Side-chain replacements in an antibody Fv against a Bradyrhizobium DUF6894 protein

The site on this Bradyrhizobium DUF6894 domain-containing protein mixes hydrophobic side chains with charged ones, most of them acidic, across strands, a loop and a helical face. A binder has to cover the greasy surface without leaving the neighbouring charges cut off from both water and a partner. Nothing here has been made or assayed, and all structures and binding effects are computed.

Target sequence: MTRYFFDIQSGRDCFADEEGLELPNQKAAEIEAMQTLLGIARDSILGDQRPDMSVEVRSATERLFCAALVYRTPGTRQ

Starting Fv: VH: EVQLVESGGGLVQPGRSLRLSCTASGFTFSWFAMDWVRQAPGKGLEWVAEINTRSYDYHTEYAESVKGRFTISRDDSKSIVYLQMNSLRTEDTALYYCTRDNTPPYIPSASRFFAVWGKGTTVTVSS VL: DIQMTQSPSSVSASVGDRVTITCRASQSISDYLNWYQQKPGKAPKLLIYKASNLKSGVPSRFSGSGSGTDFTLTISSLQPEDFASYFCQQSYTYPWTFGGGTKVEME

Predicted complex (target, then binder):
Amino acid sequence: MTRYFFDIQSGRDCFADEEGLELPNQKAAEIEAMQTLLGIARDSILGDQRPDMSVEVRSATERLFCAALVYRTPGTRQ
Amino acid sequence: EVQLVESGGGLVQPGRSLRLSCTASGFTFSWFAMDWVRQAPGKGLEWVAEINTRSYDYHTEYAESVKGRFTISRDDSKSIVYLQMNSLRTEDTALYYCTRDNTPPYIPSASRFFAVWGKGTTVTVSS
Amino acid sequence: DIQMTQSPSSVSASVGDRVTITCRASQSISDYLNWYQQKPGKAPKLLIYKASNLKSGVPSRFSGSGSGTDFTLTISSLQPEDFASYFCQQSYTYPWTFGGGTKVEME
């Protein structure tokens, strides 16, 4: 069991996870992060918004990985 | 800062209606489930109602003592949660707190607790 | 509904005392048990979540233990600011339910 922290970003909105969640391994943390990202994404789509969003996962001592959803249109690059 | 400010309390006669409001600020309101918790004078805490987020289709739950009489609702564009209280009884007399859950409910394994509380608004139901 | 039975209903204690408060659920709630502190005229404040996890910023003299049906909140050395009421609350299933409270008073 390791404590994982899930920091959420969606456009300018953010949530810094101070409590964390005890999970058996990083694979469980990956699943948790993906479910979180999908929930926020669904809520944004239902609200007619398409910001970039991410869930950054860390332990007490280090950053581990980030799950992100990025929406791009052809006219916004370069 | 994170704040919840309740309003709409007052003195009403039994059988009448009252609507409480709770205005939220300092956090992304639409990400959190919101609850009402009440405390009768000199008594303990009683959970009253909860409304979840849009992702959960604004699912509501009620304490048995208020089911059918009270309705919780929210307006995410205004960051307000409401409690419509119909058919009020003397036992509904209490200080009513608005509360926020600790994390967005999108984190399905997270522990749930009432992380943020307002100062409450007093409802007195008497003849 | 899961009933939460809290004991004692009150305790008289002095600064420096060890105070133990118990909470019993009418059925197993695993470790989905929270502890709140409430001072007169104030809203409740979370101390402990999921039976034994100390909320950030809460002094280490507070501790929680238990799982299943029997839970304990312990204050290892009572301080003047700890005179308050304490409530357990289960977060296992709707409806969320609180214990009846324990008032910790100055002897």

Numbering is sequential along each chain. Antibody residues are marked heavy-chain or light-chain, and each design is built on the template, the best sequence so far.

Predicted affinity following heavy-chain Ser55Ala/Ser109Gly turns out lower. In the template, heavy-chain Ser55 hydrogen-bonds to the backbone of target Gly39 and, through its own backbone, to target Arg42 and Asp43, while heavy-chain Ser109 rests against target Leu21. Both replacements remove a hydroxyl, but the variant cannot be placed reliably on the target, and neither can be blamed alone.

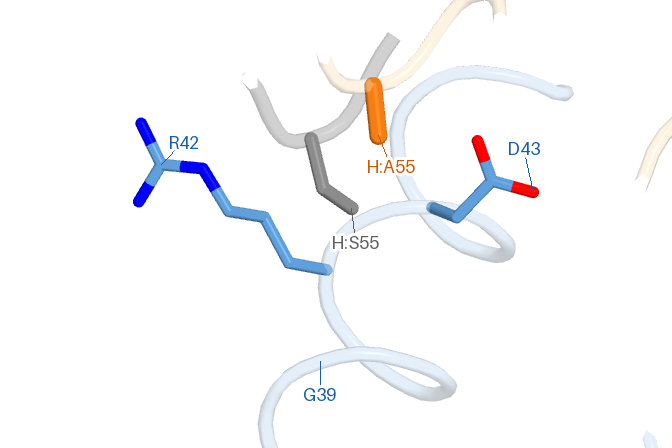
Heavy-chain Ser55Ala with target Gly39, Arg42 and Asp43, showing the old side chain in gray, the new in orange and the target's residues in blue. In every panel, a dashed line is a polar contact in that particular model; only those that persist from model to model count as bonds in the text.

The modelled grip of the heavy-chain Trp31Met/Arg54Tyr variant loosens. Heavy-chain Trp31 covers target Ile8, Ser10, Asp13, Cys14 and Phe15, and heavy-chain Arg54 forms a salt bridge with target Asp43. No dependable complex emerges. Methionine lacks the broad ring and tyrosine lacks the charge, so either loss could matter.

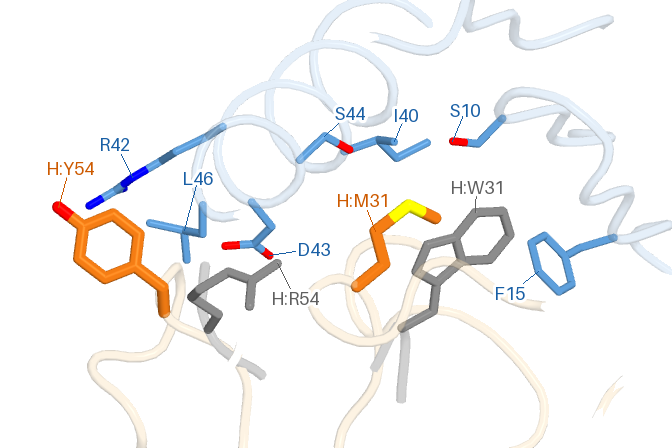
Heavy-chain Trp31Met/Arg54Tyr with target residues including Ser10, Phe15, Asp43 and Leu46.

Light-chain Tyr49Asp would seem to leave predicted affinity lower. This framework tyrosine lies against target Glu19. The variant's position is uncertain, but aspartate plausibly both removes that packing and sets one negative charge beside another.

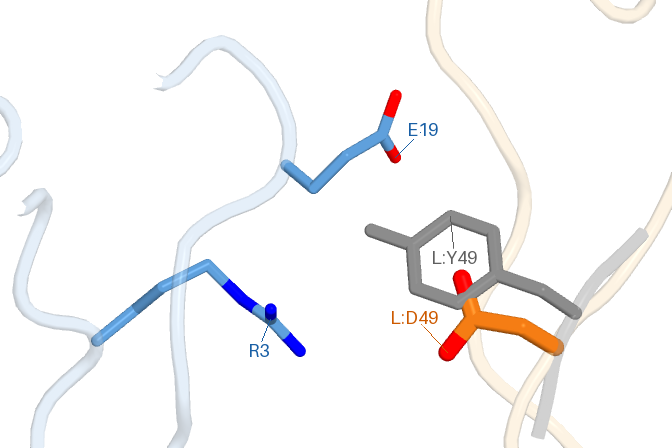
Light-chain Tyr49Asp with target Arg3 and Glu19.

Modelling suggests that, with light-chain Ser52Asp, the binder gains affinity, and this design becomes the template. Neither side chain keeps a contact with the target. Elsewhere, heavy-chain Pro105 now meets target Ile8 and Phe15, and heavy-chain Ile107 meets target Phe6. The benefit may be indirect, since nothing at the replaced position explains it.

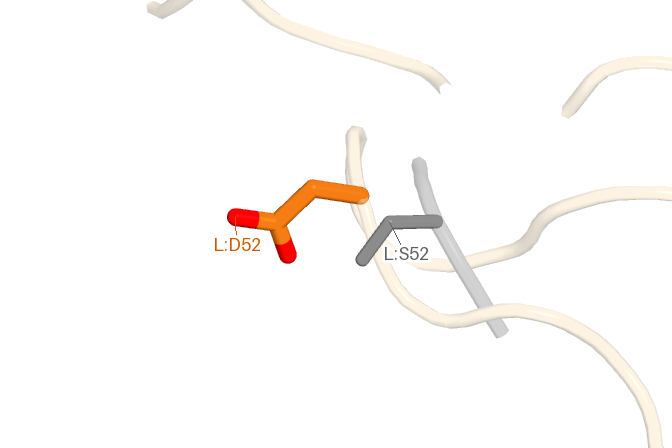
Light-chain Ser52Asp, with no target residue near enough to draw.

Against the template, the heavy-chain Ile107Thr/Ser109Tyr variant is predicted to bind far more weakly. Heavy-chain Ile107 sits against target Phe6, Glu32 and Thr36, while heavy-chain Ser109 only grazes target Leu21 and Glu32. The new contacts cannot be trusted. Threonine may give up hydrophobic packing, and tyrosine may be too bulky for its place.

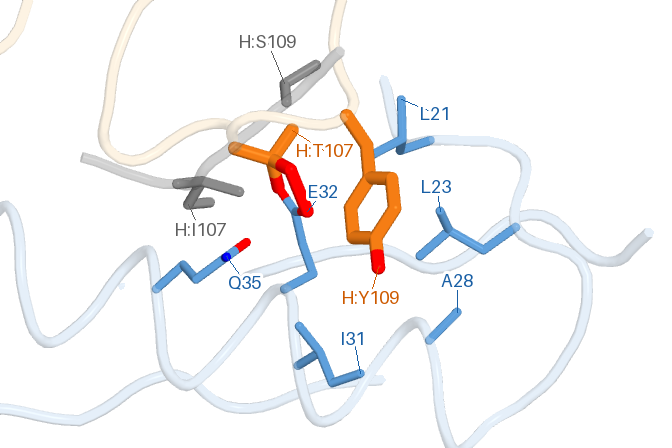
Heavy-chain Ile107Thr/Ser109Tyr with target residues including Leu21, Ile31, Glu32 and Gln35.

Computed affinity following light-chain Lys55Tyr turns out far lower. The lysine lies along target Glu19 and forms a salt bridge with it, whereas the variant finds no convincing binding position. A neutral ring cannot pair with the carboxylate's charge, which is the likely cost.

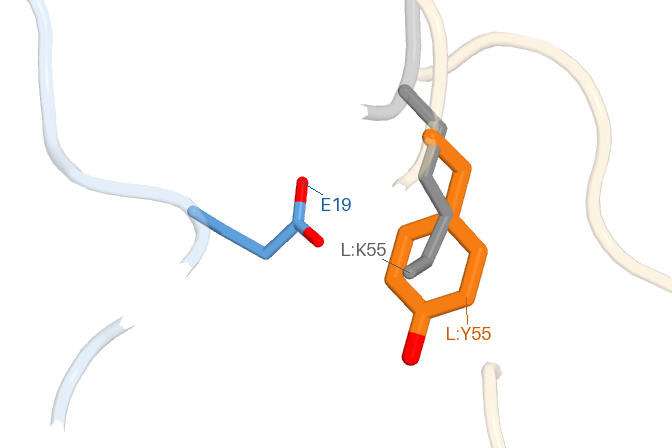
Light-chain Lys55Tyr with target Glu19.

The predicted grip of the heavy-chain Ser55Leu/Pro108His variant tightens, and both replacements enter the template. Where the serine offers a backbone hydrogen bond to target Arg42, leucine lays its side chain against target Arg42 and Asp43. Histidine keeps the proline's contact with target Gln35 and makes a backbone hydrogen bond to target Glu32, perhaps using the amide hydrogen that proline lacks. Nearby packing shifts too, as heavy-chain Thr103 takes over from heavy-chain Pro105 on target Phe15. The gain belongs to the pair.

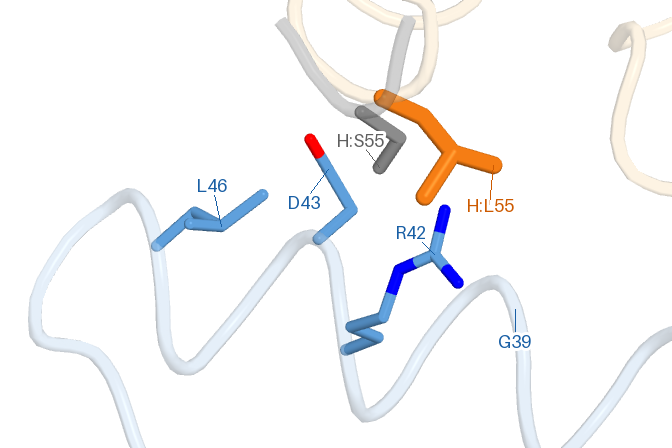
Heavy-chain Ser55Leu with target Gly39, Arg42, Asp43 and Leu46.

Heavy-chain Phe113Ser/light-chain Ser30Asp appears to leave computed affinity far lower. The phenylalanine only brushes target Glu19, serine loses that touch, and the light-chain position has no lasting contact before or after. However, heavy-chain Thr103 leaves target Phe15, and heavy-chain Tyr106 loses its packing and backbone hydrogen bond with target Thr36. The phenylalanine may help shape CDR-H3, although the added aspartate could also contribute.

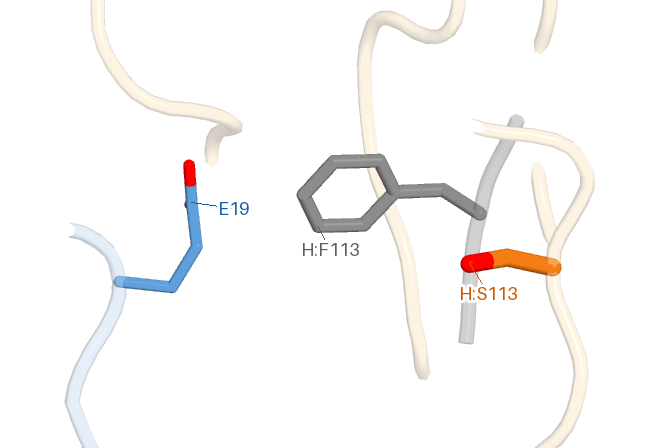
Heavy-chain Phe113Ser with target Glu19.

Modelling suggests that, with heavy-chain Ser109Gly/Phe114Met, the binder roughly retains its affinity, so the template stays. Glycine gives up the serine's hydrogen bond to target Glu32 and most of its contact with target Leu21. Neither phenylalanine nor methionine engages the target. Light-chain Lys55 moves its salt bridge from target Glu19 to Glu18, and heavy-chain Asn102 gains a hydrogen bond to target Glu19, so gains and losses may cancel.

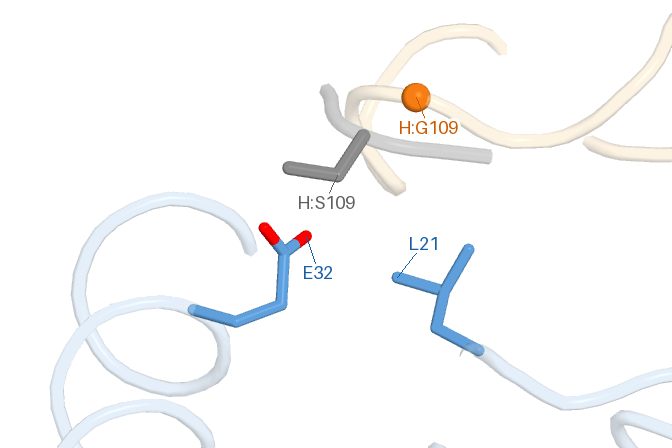
Heavy-chain Ser109Gly with target Leu21 and Glu32.

Compared with the template, heavy-chain Asn102Phe/Ser109Lys is expected to bind far more weakly. The asparagine scarcely reaches target Phe15, and the serine contacts target Leu21 and Glu32. A ring near that phenylalanine and a cation near that glutamate look complementary, yet no reliable complex results. One or both larger side chains may lack room.

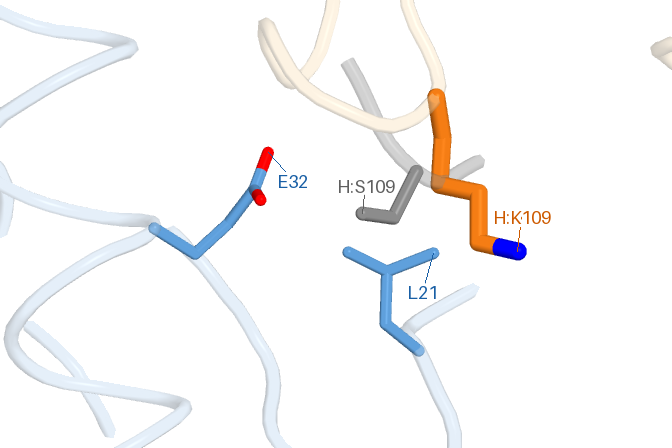
Heavy-chain Ser109Lys with target Leu21 and Glu32.

Predicted affinity following heavy-chain Asn52Thr/Ser109Gly turns out higher, and both replacements are carried forward. Heavy-chain position 52 holds no stable target contact with either residue. Glycine again drops the hydrogen bond to target Glu32, but this time heavy-chain His108 gains one, while light-chain hydrogen bonds to target Arg3 and Glu19 are lost. The same glycine has now accompanied a loss, a tie and a gain, so its partner replacement or the surrounding sequence probably matters.

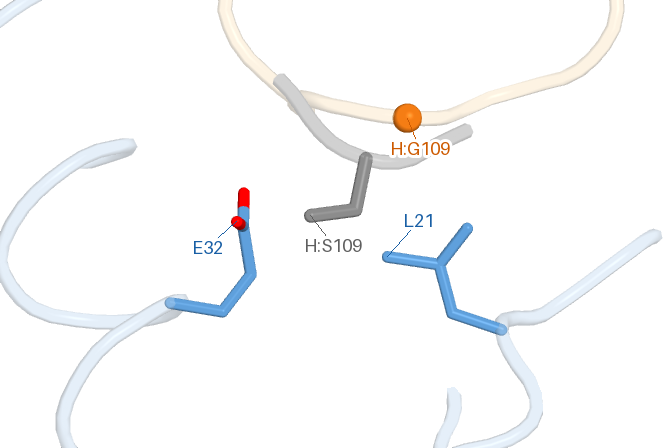
Heavy-chain Ser109Gly with target Leu21 and Glu32.

The modelled grip of the heavy-chain Arg54Thr/Phe113Gln variant loosens sharply. Heavy-chain Arg54 holds target Asp43 by a salt bridge and a hydrogen bond to its backbone, and lies against target Leu46 and Gly47. Heavy-chain Phe113 just skims target Glu19. The variant has no dependable placement. Short, neutral threonine is unlikely to do the arginine's work, though losing the ring may also count.

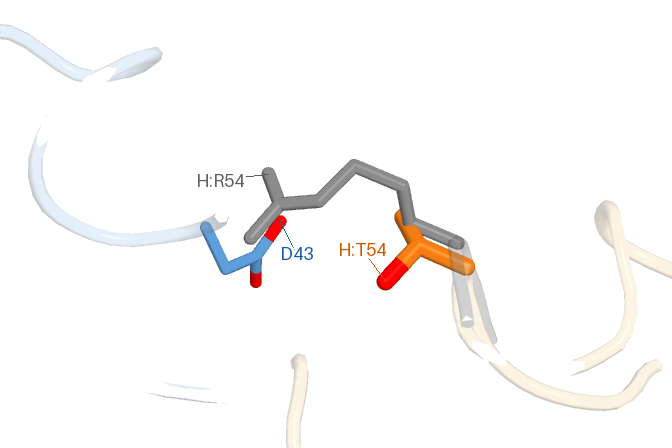
Heavy-chain Arg54Thr with target Asp43.

Heavy-chain Pro105Val would seem to leave predicted affinity higher, and it joins the template. Neither residue contacts the target consistently here. Neighbouring heavy-chain Pro104 gains packing with target Ile8, while heavy-chain Tyr106 loses packing with target Thr36 and heavy-chain His108 loses its recently gained hydrogen bond to target Glu32. Removing the proline's constraint may let the loop settle better, but the contacts alone do not establish this.

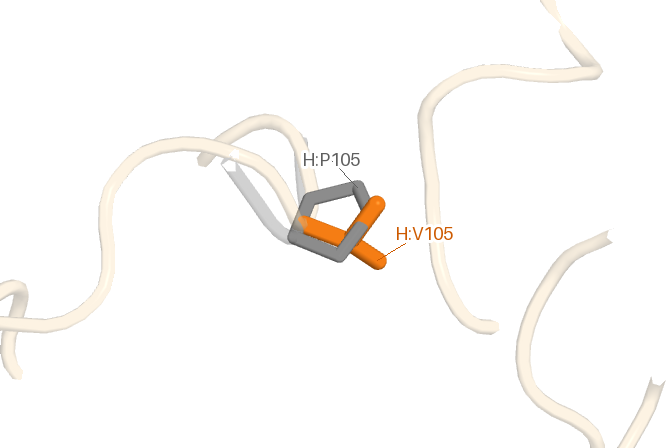
Heavy-chain Pro105Val, with no target residue near enough to draw.

Modelling suggests that, with heavy-chain Tyr106Lys, the binder loses a great deal of affinity. The tyrosine fits against target Ile8, Gly39, Ile40 and Asp43 and hydrogen-bonds to that aspartate. The lysine variant cannot be positioned with confidence. A positive charge, even near an acid, seems a poor substitute for a ring that covers hydrophobic surface and carries a hydroxyl.

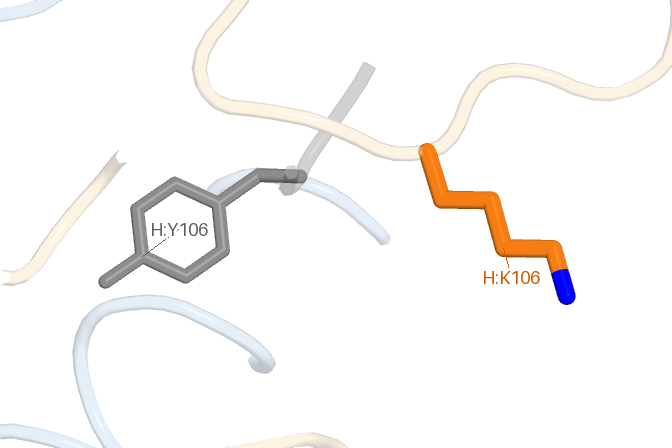
Heavy-chain Tyr106Lys, with no target residue near enough to draw.

Against the template, heavy-chain Phe32Tyr/Arg54Thr is predicted to bind far more weakly. The design adds a hydroxyl to a ring that touches target Phe15 and removes the charge that pairs with target Asp43. Its own contacts are unresolved. Every design lacking this arginine fares worse, which points to its importance, although it is never replaced alone.

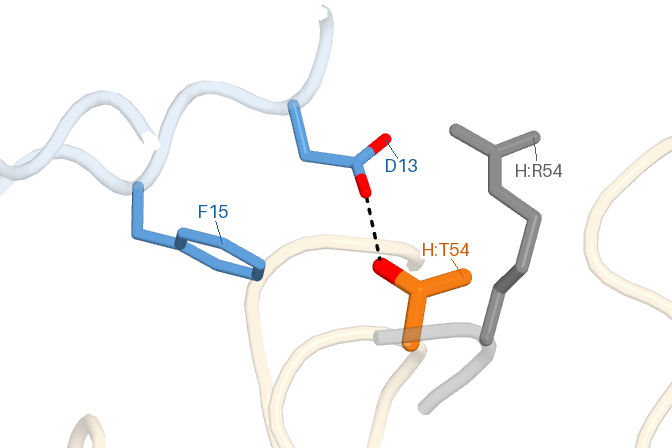
Heavy-chain Arg54Thr with target Asp13 and Phe15.

Computed affinity following heavy-chain Leu55Phe/light-chain Leu54Lys turns out lower. Phenylalanine touches target Gly39 and Asp43, but gives up the leucine's packing with target Arg42 and its backbone hydrogen bond to target Asp43. The light-chain position has no persistent target contact in either form. The rigid ring may fit the helix less well, or the lysine may act indirectly.

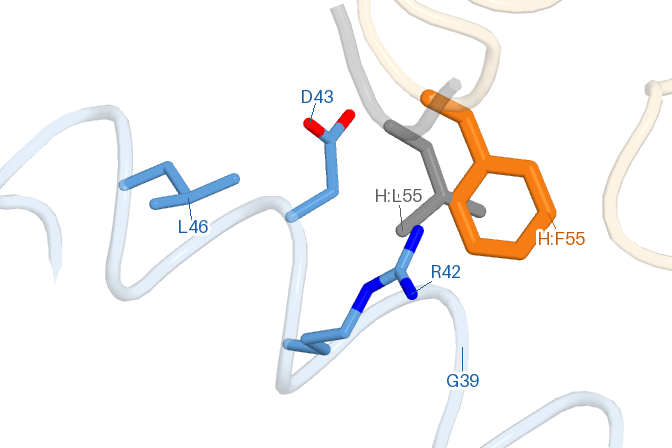
Heavy-chain Leu55Phe with target Gly39, Arg42, Asp43 and Leu46.

The best design overall carries heavy-chain Asn52Thr/Ser55Leu/Pro105Val/Pro108His/Ser109Gly and light-chain Ser52Asp. It is predicted to bind far better than the starting Fv, with a confidently modelled interface.

Final Fv: VH: EVQLVESGGGLVQPGRSLRLSCTASGFTFSWFAMDWVRQAPGKGLEWVAEITTRLYDYHTEYAESVKGRFTISRDDSKSIVYLQMNSLRTEDTALYYCTRDNTPVYIHGASRFFAVWGKGTTVTVSS VL: DIQMTQSPSSVSASVGDRVTITCRASQSISDYLNWYQQKPGKAPKLLIYKADNLKSGVPSRFSGSGSGTDFTLTISSLQPEDFASYFCQQSYTYPWTFGGGTKVEME

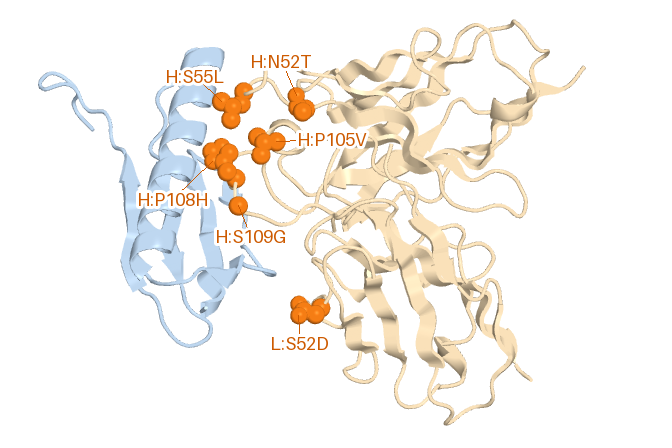
The whole final complex, with the target in pale blue, the binder in pale orange and the side chains that differ from the start as orange spheres.

The predictions favor aromatic and aliphatic cover for target Ile8 and Phe15, supplied by heavy-chain Trp31, Phe32, Pro104 and Ile107. Around target Asp43 they favor heavy-chain Arg54 for its reach and charge, and heavy-chain Tyr106 for its ring and hydroxyl. Heavy-chain Leu55 and His108 together suit the helical face. Target Glu19 is best met by the ring of light-chain Tyr49 and the positive charge of light-chain Lys55. Without direct contact, light-chain Asp52 and heavy-chain Val105 each help as well.

The predictions argue against an acid at light-chain position 49, tyrosine at light-chain 55 and lysine at heavy-chain 106. Less certainly, because the evidence comes from paired replacements, they disfavor bulky side chains at heavy-chain position 109 and polar substitutes for heavy-chain Phe113.